Nanobody design against a Streptosporangium MmcQ/YjbR protein

The target was an MmcQ/YjbR family DNA-binding protein from Streptosporangium, possibly a single domain of it. The site comprised two helical stretches and nearby loops, mixing acidic and hydrophobic side chains.

Target sequence: MAVVDDVRALGIELERSYHAYVRGRLKFRVGQIVYAAFSVDESVMGFAFPKEERAALVVGDPRKFQMPAASELRFNWVHADLALLEPAEAREFVVDAWRMVVPNKLSRAYDLAHPDGPG

Starting nanobody: QVQLQESGGGLVQAGGSLRLSCAASGTTDDIFVMGWYRQAPGKERELVAGIAGDGGTMYADSVKGRFTISRDNAKNTVYLQMNSLKPEDTAVYYCAVWILRLRGRIPLKSYWGQGTQVTVSS

Predicted structure:
């Protein structure tokens, strides 16, 4: 069962990544791009995910994963209920969301430094 | 790695039916989701239907009531029964499968077929 603190450090430790707060909601950014965002009560994580493939998450586990709001459907984005994720699972989603917003060189460098994943 | 064998495409008159199938091989992992996407010329690839291992399904609104997805878990095969076909269903149809990585990690690893042409003549 994951909470925001299971992934909070990744939002700083991943290269070029930093925390931002917007209207009381935590976001992980690279430059101007938000790749993870949390609800005010921190129960829901929104994260970058290929829009062509997100339906597979929702079909596969509709309790865990939800489509984003109608206004967000044009973006590479999906929602998860953090309490239904394992901590390692949540960390993998955050790293993969970050991969979508950095050059492939950084993604490959991360893999070399973390052969067993984010922990 | 995972290999997908698609069959069942072709040319059909409007109002007709086709049945697509796709068999996945080369994995011992449980397949999380199997599905069908389509792409018409000049358009983005869109989901047609998906099915989870427990039988949960999702359909595009444009095909609800006309198309039925099913899977045979023992054969790792997904089927798409397409009835009441319309010219607007003309597209290349792609089989896709998603497998959870062994360490319980996300994201899903996805595999895609080469595509099969479905052409619906008026």
């Amino acid at each position: 069962m994951a909470v925001v603190d299971d992934v909070r450090a990744l939002g700083i430790e991943l290269e070029r990544s930093y925390h931002a707060y917007v209207r009381g909601r935590l976001k992980f950014r690279v430059g101007q791009i938000v790749y993870a965002a949390f609800s005010v009560d921190e129960s829901v994580m929104g994260f970058a995910f290929p829009k062509e493939e997100r339906a597979a998450l929702v079909v596969g586990d509709p309790r865990k994963f939800q489509m984003p709001a109608a206004s967000e459907l044009r973006f590479n984005w999906v929602h998860a209920d953090l309490a239904l994720l394992e901590p390692a699972e949540a960390r993998e989603f955050v790293v993969d969301a970050w991969r979508m917003v950095v050059p492939n060189k950084l993604s490959r460098a991360y893999d070399l430094a973390h052969p067993d994943g984010p922990g | 790695q995972v290999q997908l064998q698609e069959s069942g495409g072709g040319l059909v008159q409007a109002g007709g039916s086709l049945r697509l199938s796709c068999a996945a091989s080369g994995t011992t992992d449980d397949i999380f989701v199997m599905g069908w996407y389509r792409q018409a010329p000049g358009k983005e690839r869109e989901l047609v239907a998906g099915i989870a291992g427990d039988g949960g399904t999702m359909y595009a609104d444009s095909v609800k009531g006309r198309f039925t997805i099913s899977r045979d878990n023992a054969k790792n095969t997904v089927y798409l029964q397409m009835n009441s076909l319309k010219p607007e269903d003309t597209a290349v149809y792609y089989c896709a499968v998603w497998i959870l990585r062994l360490r319980g990690r996300i994201p899903l690893k996805s595999y895609w077929g080469q595509g099969t042409q479905v052409t619906v003549s008026s």

Numbering runs sequentially along each chain and follows no antibody scheme. All structures and binding changes were computed, and none was checked by experiment. Every edit was to the nanobody, and each mutant was built from and compared with the running best, initially the starting design.

Ser110Leu replaced a CDR3 serine that hydrogen-bonded to the target's Glu53. Predicted affinity decreased, and no reliable binding pose emerged. Leucine is bulkier and lacks a hydroxyl, so it probably suited this polar spot poorly.

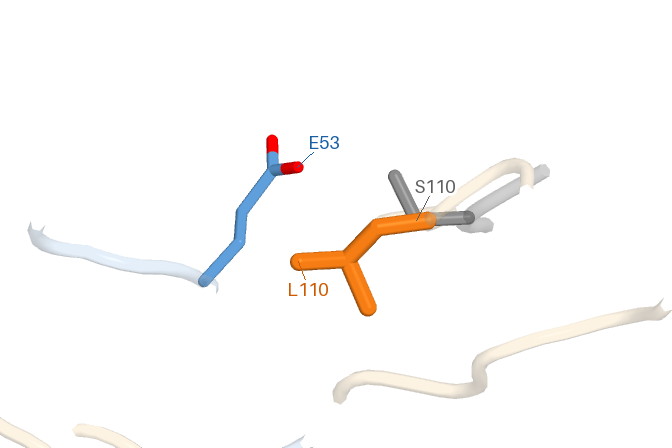
Ser110Leu beside Glu53, with the old side chain gray, the new one orange and the target blue. In every panel, a dashed line is a polar contact in that particular model; only those that persist from model to model count as bonds in the text.

Ala52Tyr changed a CDR2 alanine resting against the target's Val59. The result was a predicted loss. The complex could not be modelled with confidence, perhaps because a ring would not fit where a methyl group had.

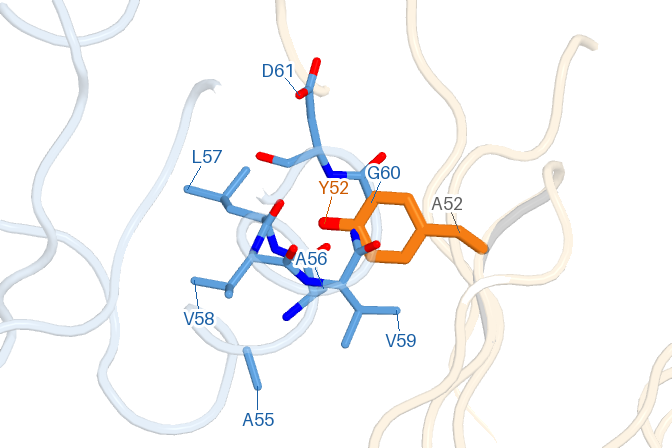
Ala52Tyr overlaid on the earlier design's pose, with target residues Ala55 through Asp61.

Ser110Arg exchanged the serine bonded to the target's Glu53 for a positive residue. Predicted affinity fell, and the binding mode became uncertain. Arginine can pair with glutamate, but its length may have outweighed that attraction.

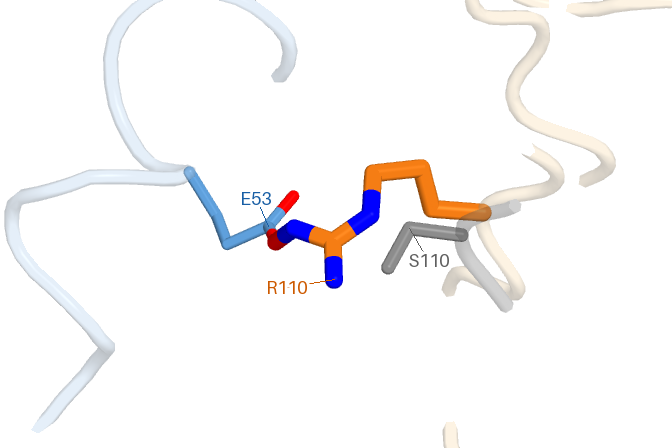
Ser110Arg near the target's Glu53.

Ser110Thr added a methyl group to the same partner of the target's Glu53. It gave a predicted loss and no dependable pose. Since threonine keeps the hydroxyl, serine's small size or backbone preferences apparently mattered too.

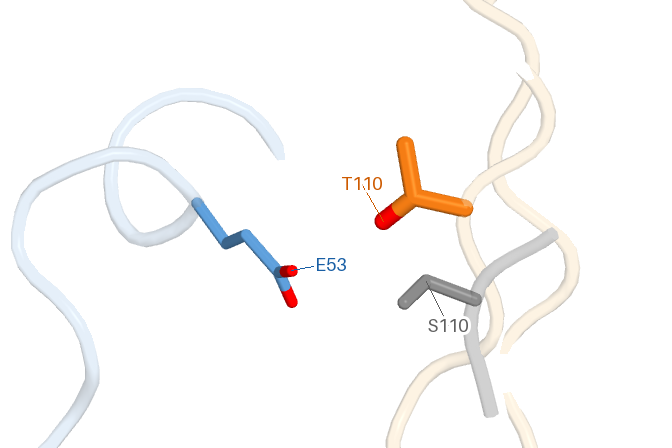
Ser110Thr and the target's Glu53.

Phe32Leu + Gly50Lys altered a CDR1 ring lying on the target's Gly60 and a CDR2 glycine that grazed its Val59. Predicted affinity decreased, with no convincing placement of the nanobody. Removing the ring or crowding a charge against the valine could each have been responsible.

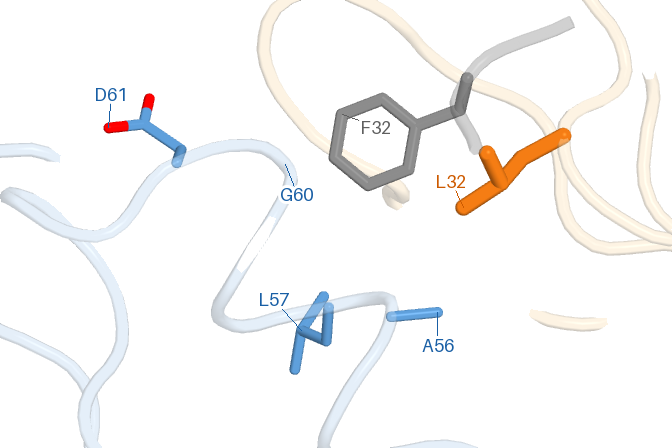
The Phe32Leu edit with target residues Ala56, Leu57, Gly60 and Asp61.

Ser110His put an imidazole in place of the hydroxyl bonded to the target's Glu53. A predicted loss followed, and the pose was unresolved. Histidine can donate a hydrogen bond, but likely lacked the room or geometry to do so here.

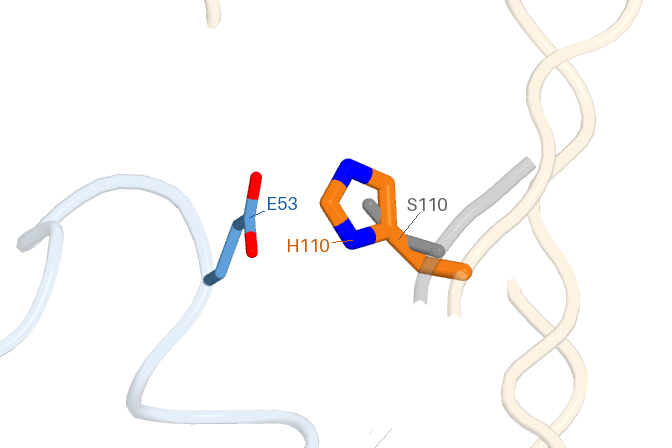
Ser110His next to the target's Glu53.

Ala52Pro replaced the alanine touching the target's Val59. Predicted affinity dropped, and no trustworthy complex was obtained. Proline restricts the backbone and, like tyrosine, is larger than alanine, so it may have disturbed a close CDR2 fit.

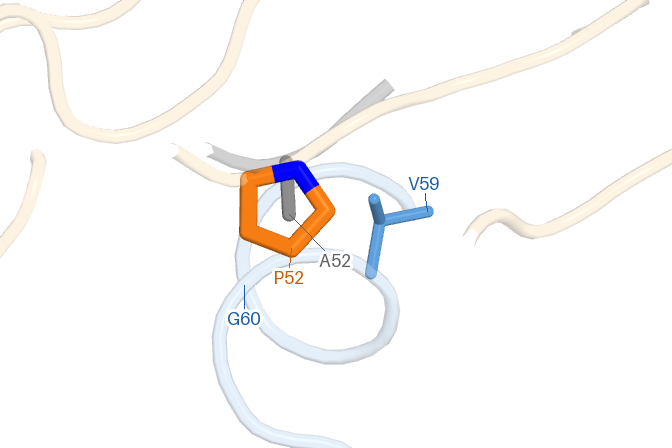
Ala52Pro with the target's Val59 and Gly60.

Met58Tyr changed a CDR2 methionine lying across the target's Val58 and Val59. Predicted affinity was essentially unchanged, so the running best stood. The tyrosine touched only Val59, suggesting that the Val58 contact was dispensable.

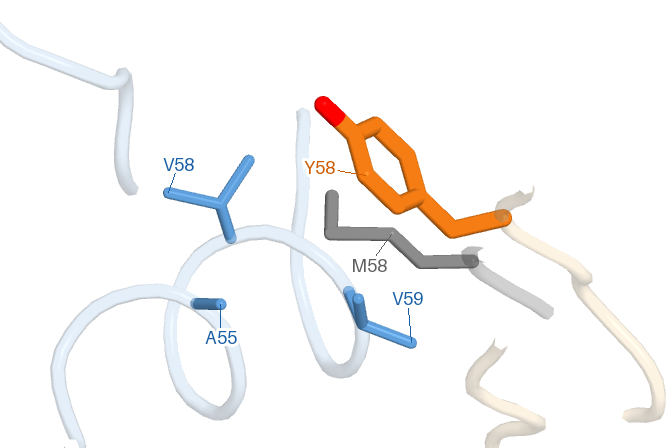
Met58Tyr beside the target's Ala55, Val58 and Val59.

Gly56Ile added a branched side chain where CDR2 only brushed the target's Val59. This brought a predicted loss, with no credible pose. The loop may have depended on glycine's backbone freedom.

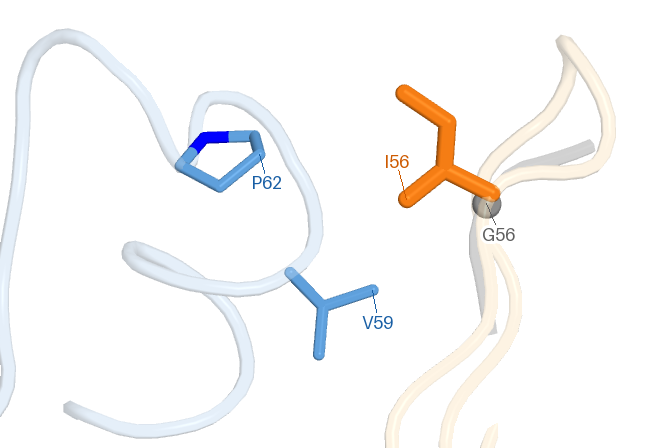
Gly56Ile near the target's Val59 and Pro62.

Met58Lys placed a charge at the methionine covering the target's Val58 and Val59. There was no clear change in predicted affinity, and the edit was not kept. Lysine still leaned on Val59, presumably through its hydrocarbon stem. Elsewhere, the nanobody's Val33 left the target's Ala56, and its Tyr37 lost a hydrogen bond to the target's Glu52 backbone.

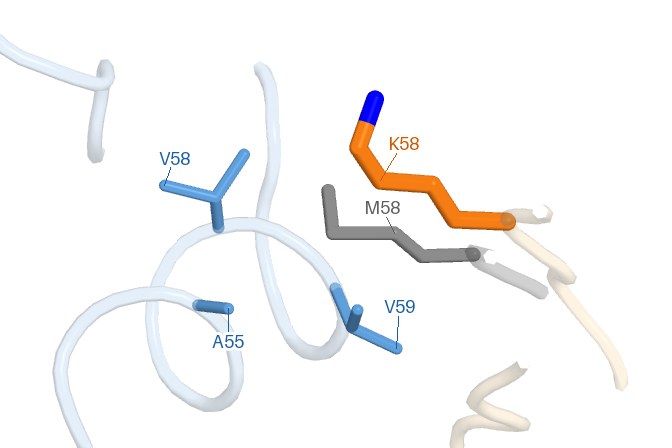
Met58Lys with target residues Ala55, Val58 and Val59.

Gly53Ser changed a CDR2 glycine that had no lasting contact with the target. Predicted affinity increased, and this mutant became the running best. The serine made no lasting contact either, so the contacts did not explain the gain.

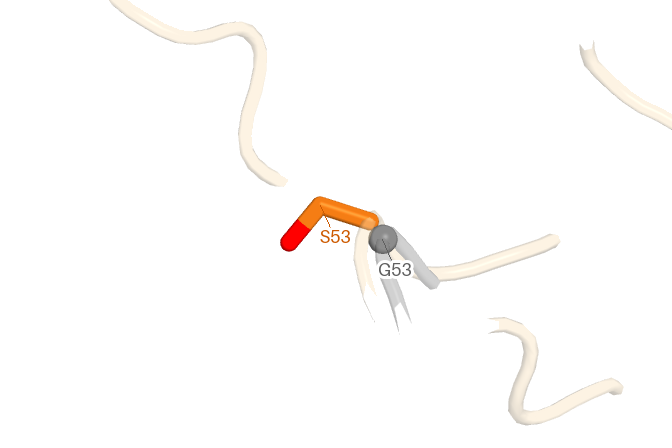
Gly53Ser, with no target residue near enough to draw.

Leu100Tyr + Pro107Leu replaced two CDR3 residues, neither of which consistently touched the target in the running best. The predicted gain was large, and both edits were carried forward. Tyr100 nestled against the target's Leu57, Phe65, Glu89 and Phe93 and hydrogen-bonded to Glu89, while Leu107 met its Glu92. The nanobody's Leu108 also reached the target's Phe49, although Ile106 came off Glu92. Tyrosine plausibly suited a hydrophobic patch with an acidic rim, but the two edits' contributions were not separated.

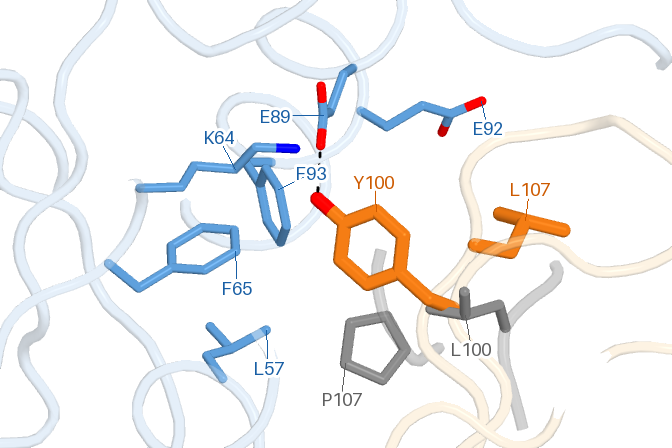
Leu100Tyr + Pro107Leu among the target's Leu57, Lys64, Phe65, Glu89, Glu92 and Phe93.

Trp98Asn shrank a CDR3 residue that hydrogen-bonded to the target's Glu53 and pressed on its Ala56. Predicted affinity rose, making this the running best. Asparagine kept only the Ala56 contact, and the nanobody's Tyr37 stopped packing against the target's Glu52. Fewer contacts did not account for a gain, though removing bulk may have helped CDR3 settle.

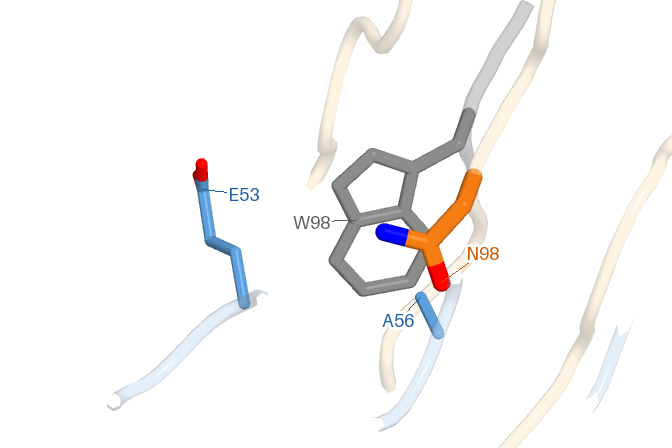
Trp98Asn beside the target's Glu53 and Ala56.

Ile51Thr + Gly104Lys changed a CDR2 residue skimming the target's Val59 and a CDR3 residue skimming its Glu92. The pair produced a predicted loss. Both new residues remained marginal, with no salt bridge from the lysine. The nanobody's Ala52 shifted from the target's Val59 to Gly60, while its Val33 and Leu107 lost the target's Ala56 and Glu89, respectively. Either edit might have unsettled the neighboring packing.

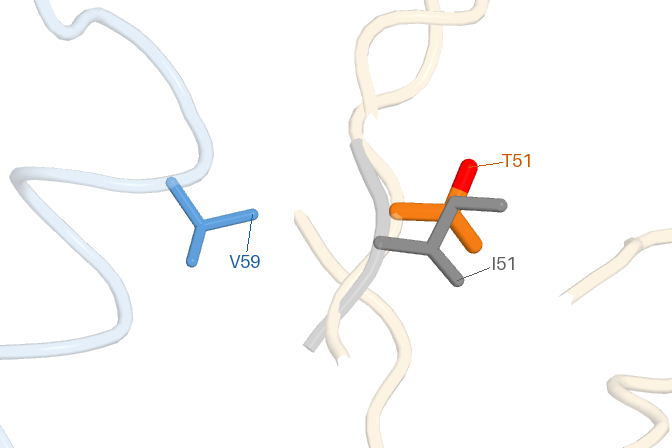
The Ile51Thr edit near the target's Val59.

Gly50Ala + Ile106Pro altered the glycine grazing the target's Val59 and a CDR3 isoleucine by then without a stable target contact. Predicted affinity increased, and the pair joined the running best. Ala50 packed against Val59, while Pro106 only brushed the target's Asp96. The nanobody's Arg105 gave up an internal salt bridge with Asp111 and met the target's Glu92, and its Trp112 reached the target's Glu52. The methyl may have filled a small gap, or the proline may have reshaped CDR3.

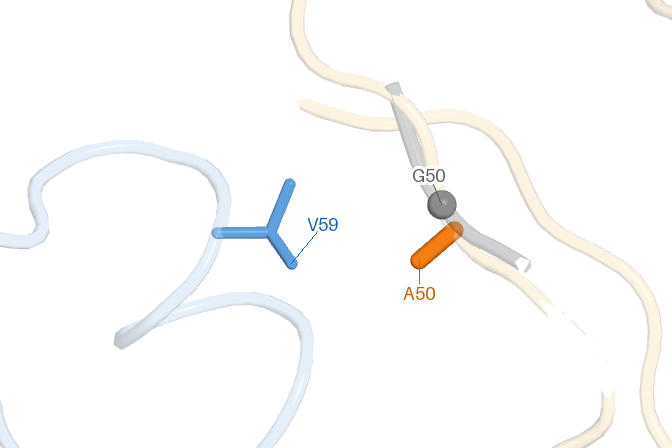
The Gly50Ala edit with the target's Val59.

Tyr100Phe + Leu102Ile changed the tyrosine set among the target's Leu57, Phe65, Glu89 and Phe93, and a CDR3 leucine resting on Glu89. Predicted affinity declined. Phe100 retained only Leu57 and Phe93, and Ile102 made no persistent contact. The nanobody's Arg103 lost its salt bridge to the target's Glu86, Leu107 left Glu89, and Arg105 turned from Glu92 back to its own chain's Asp111. Losing the hydroxyl's bond to Glu89 was a plausible cause, but so was the altered branching at position 102.

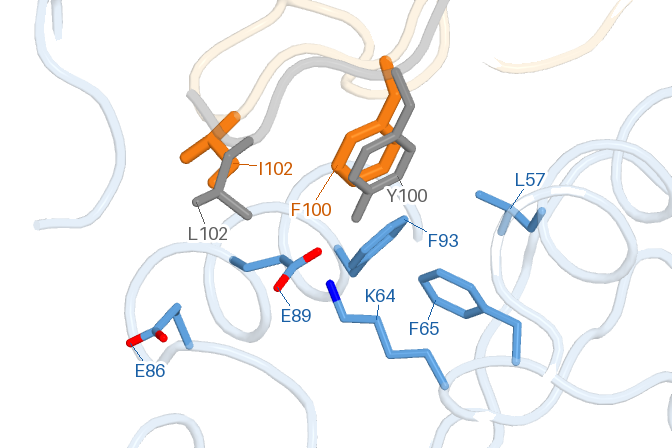
Tyr100Phe + Leu102Ile with the target's Leu57, Lys64, Phe65, Glu86, Glu89 and Phe93.

Gly56Glu + Ser110Glu introduced acids at the glycine brushing the target's Val59 and the serine bonded to its Glu53. The outcome was a large predicted loss. The nanobody's Glu56 lay against the target's Val59 and Pro62, and its Glu110 sat against the like-charged Glu53. Framework salt bridges from Glu44 to the target's Lys51 and from Arg45 to its Glu52 disappeared. Charge repulsion probably contributed, though giving up the glycine may also have hurt.

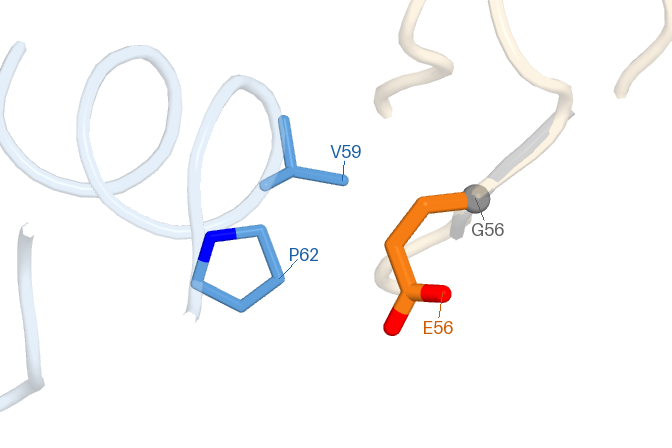
The Gly56Glu edit beside the target's Val59 and Pro62.

The best design overall carried Gly50Ala + Gly53Ser + Trp98Asn + Leu100Tyr + Ile106Pro + Pro107Leu. It showed a large predicted gain over the start, with a confidently modelled interface.

Final sequence: QVQLQESGGGLVQAGGSLRLSCAASGTTDDIFVMGWYRQAPGKERELVAAIASDGGTMYADSVKGRFTISRDNAKNTVYLQMNSLKPEDTAVYYCAVNIYRLRGRPLLKSYWGQGTQVTVSS

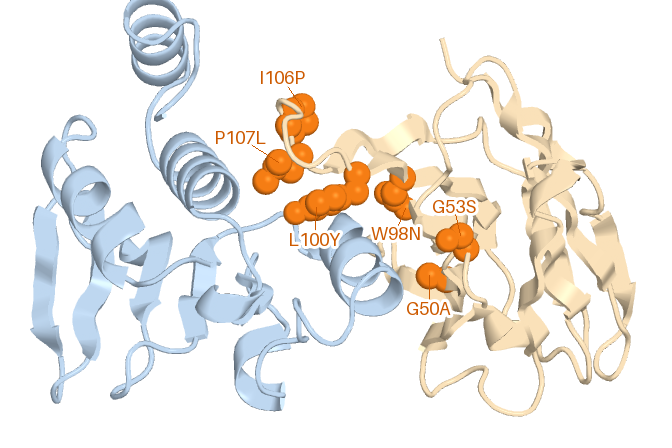
The final complex, with the target pale blue, the nanobody pale orange and the changed side chains as orange spheres.

The predictions favored a CDR3 that covered the target's hydrophobic residues and met the surrounding acids with hydrogen-bond donors or positive charge. The nanobody's Tyr100 did both, covering Leu57, Phe65 and Phe93 while bonding to Glu89. Its leucines at 102, 107 and 108 extended the packing, and Arg103 and Arg105 paired with the target's Glu86 and Glu92. Asparagine was preferred to tryptophan at 98, and serine to every alternative tried at 110, opposite the target's Glu53. The framework's Glu44 and Arg45 supplied complementary charges for the target's Lys51 and Glu52.

Around the target's Val59 and Gly60, the favored nanobody had compact residues, namely Val33, Ala50, Ala52 and Gly56, alongside the Phe32 ring. Serine was preferred to glycine at 53, and position 58 tolerated varied long side chains. The predictions argued against enlarging positions 52, 56 or 110 and, less certainly because the edits came in pairs, against lysine at 50, removing the Tyr100 hydroxyl, or placing an acid opposite the target's Glu53.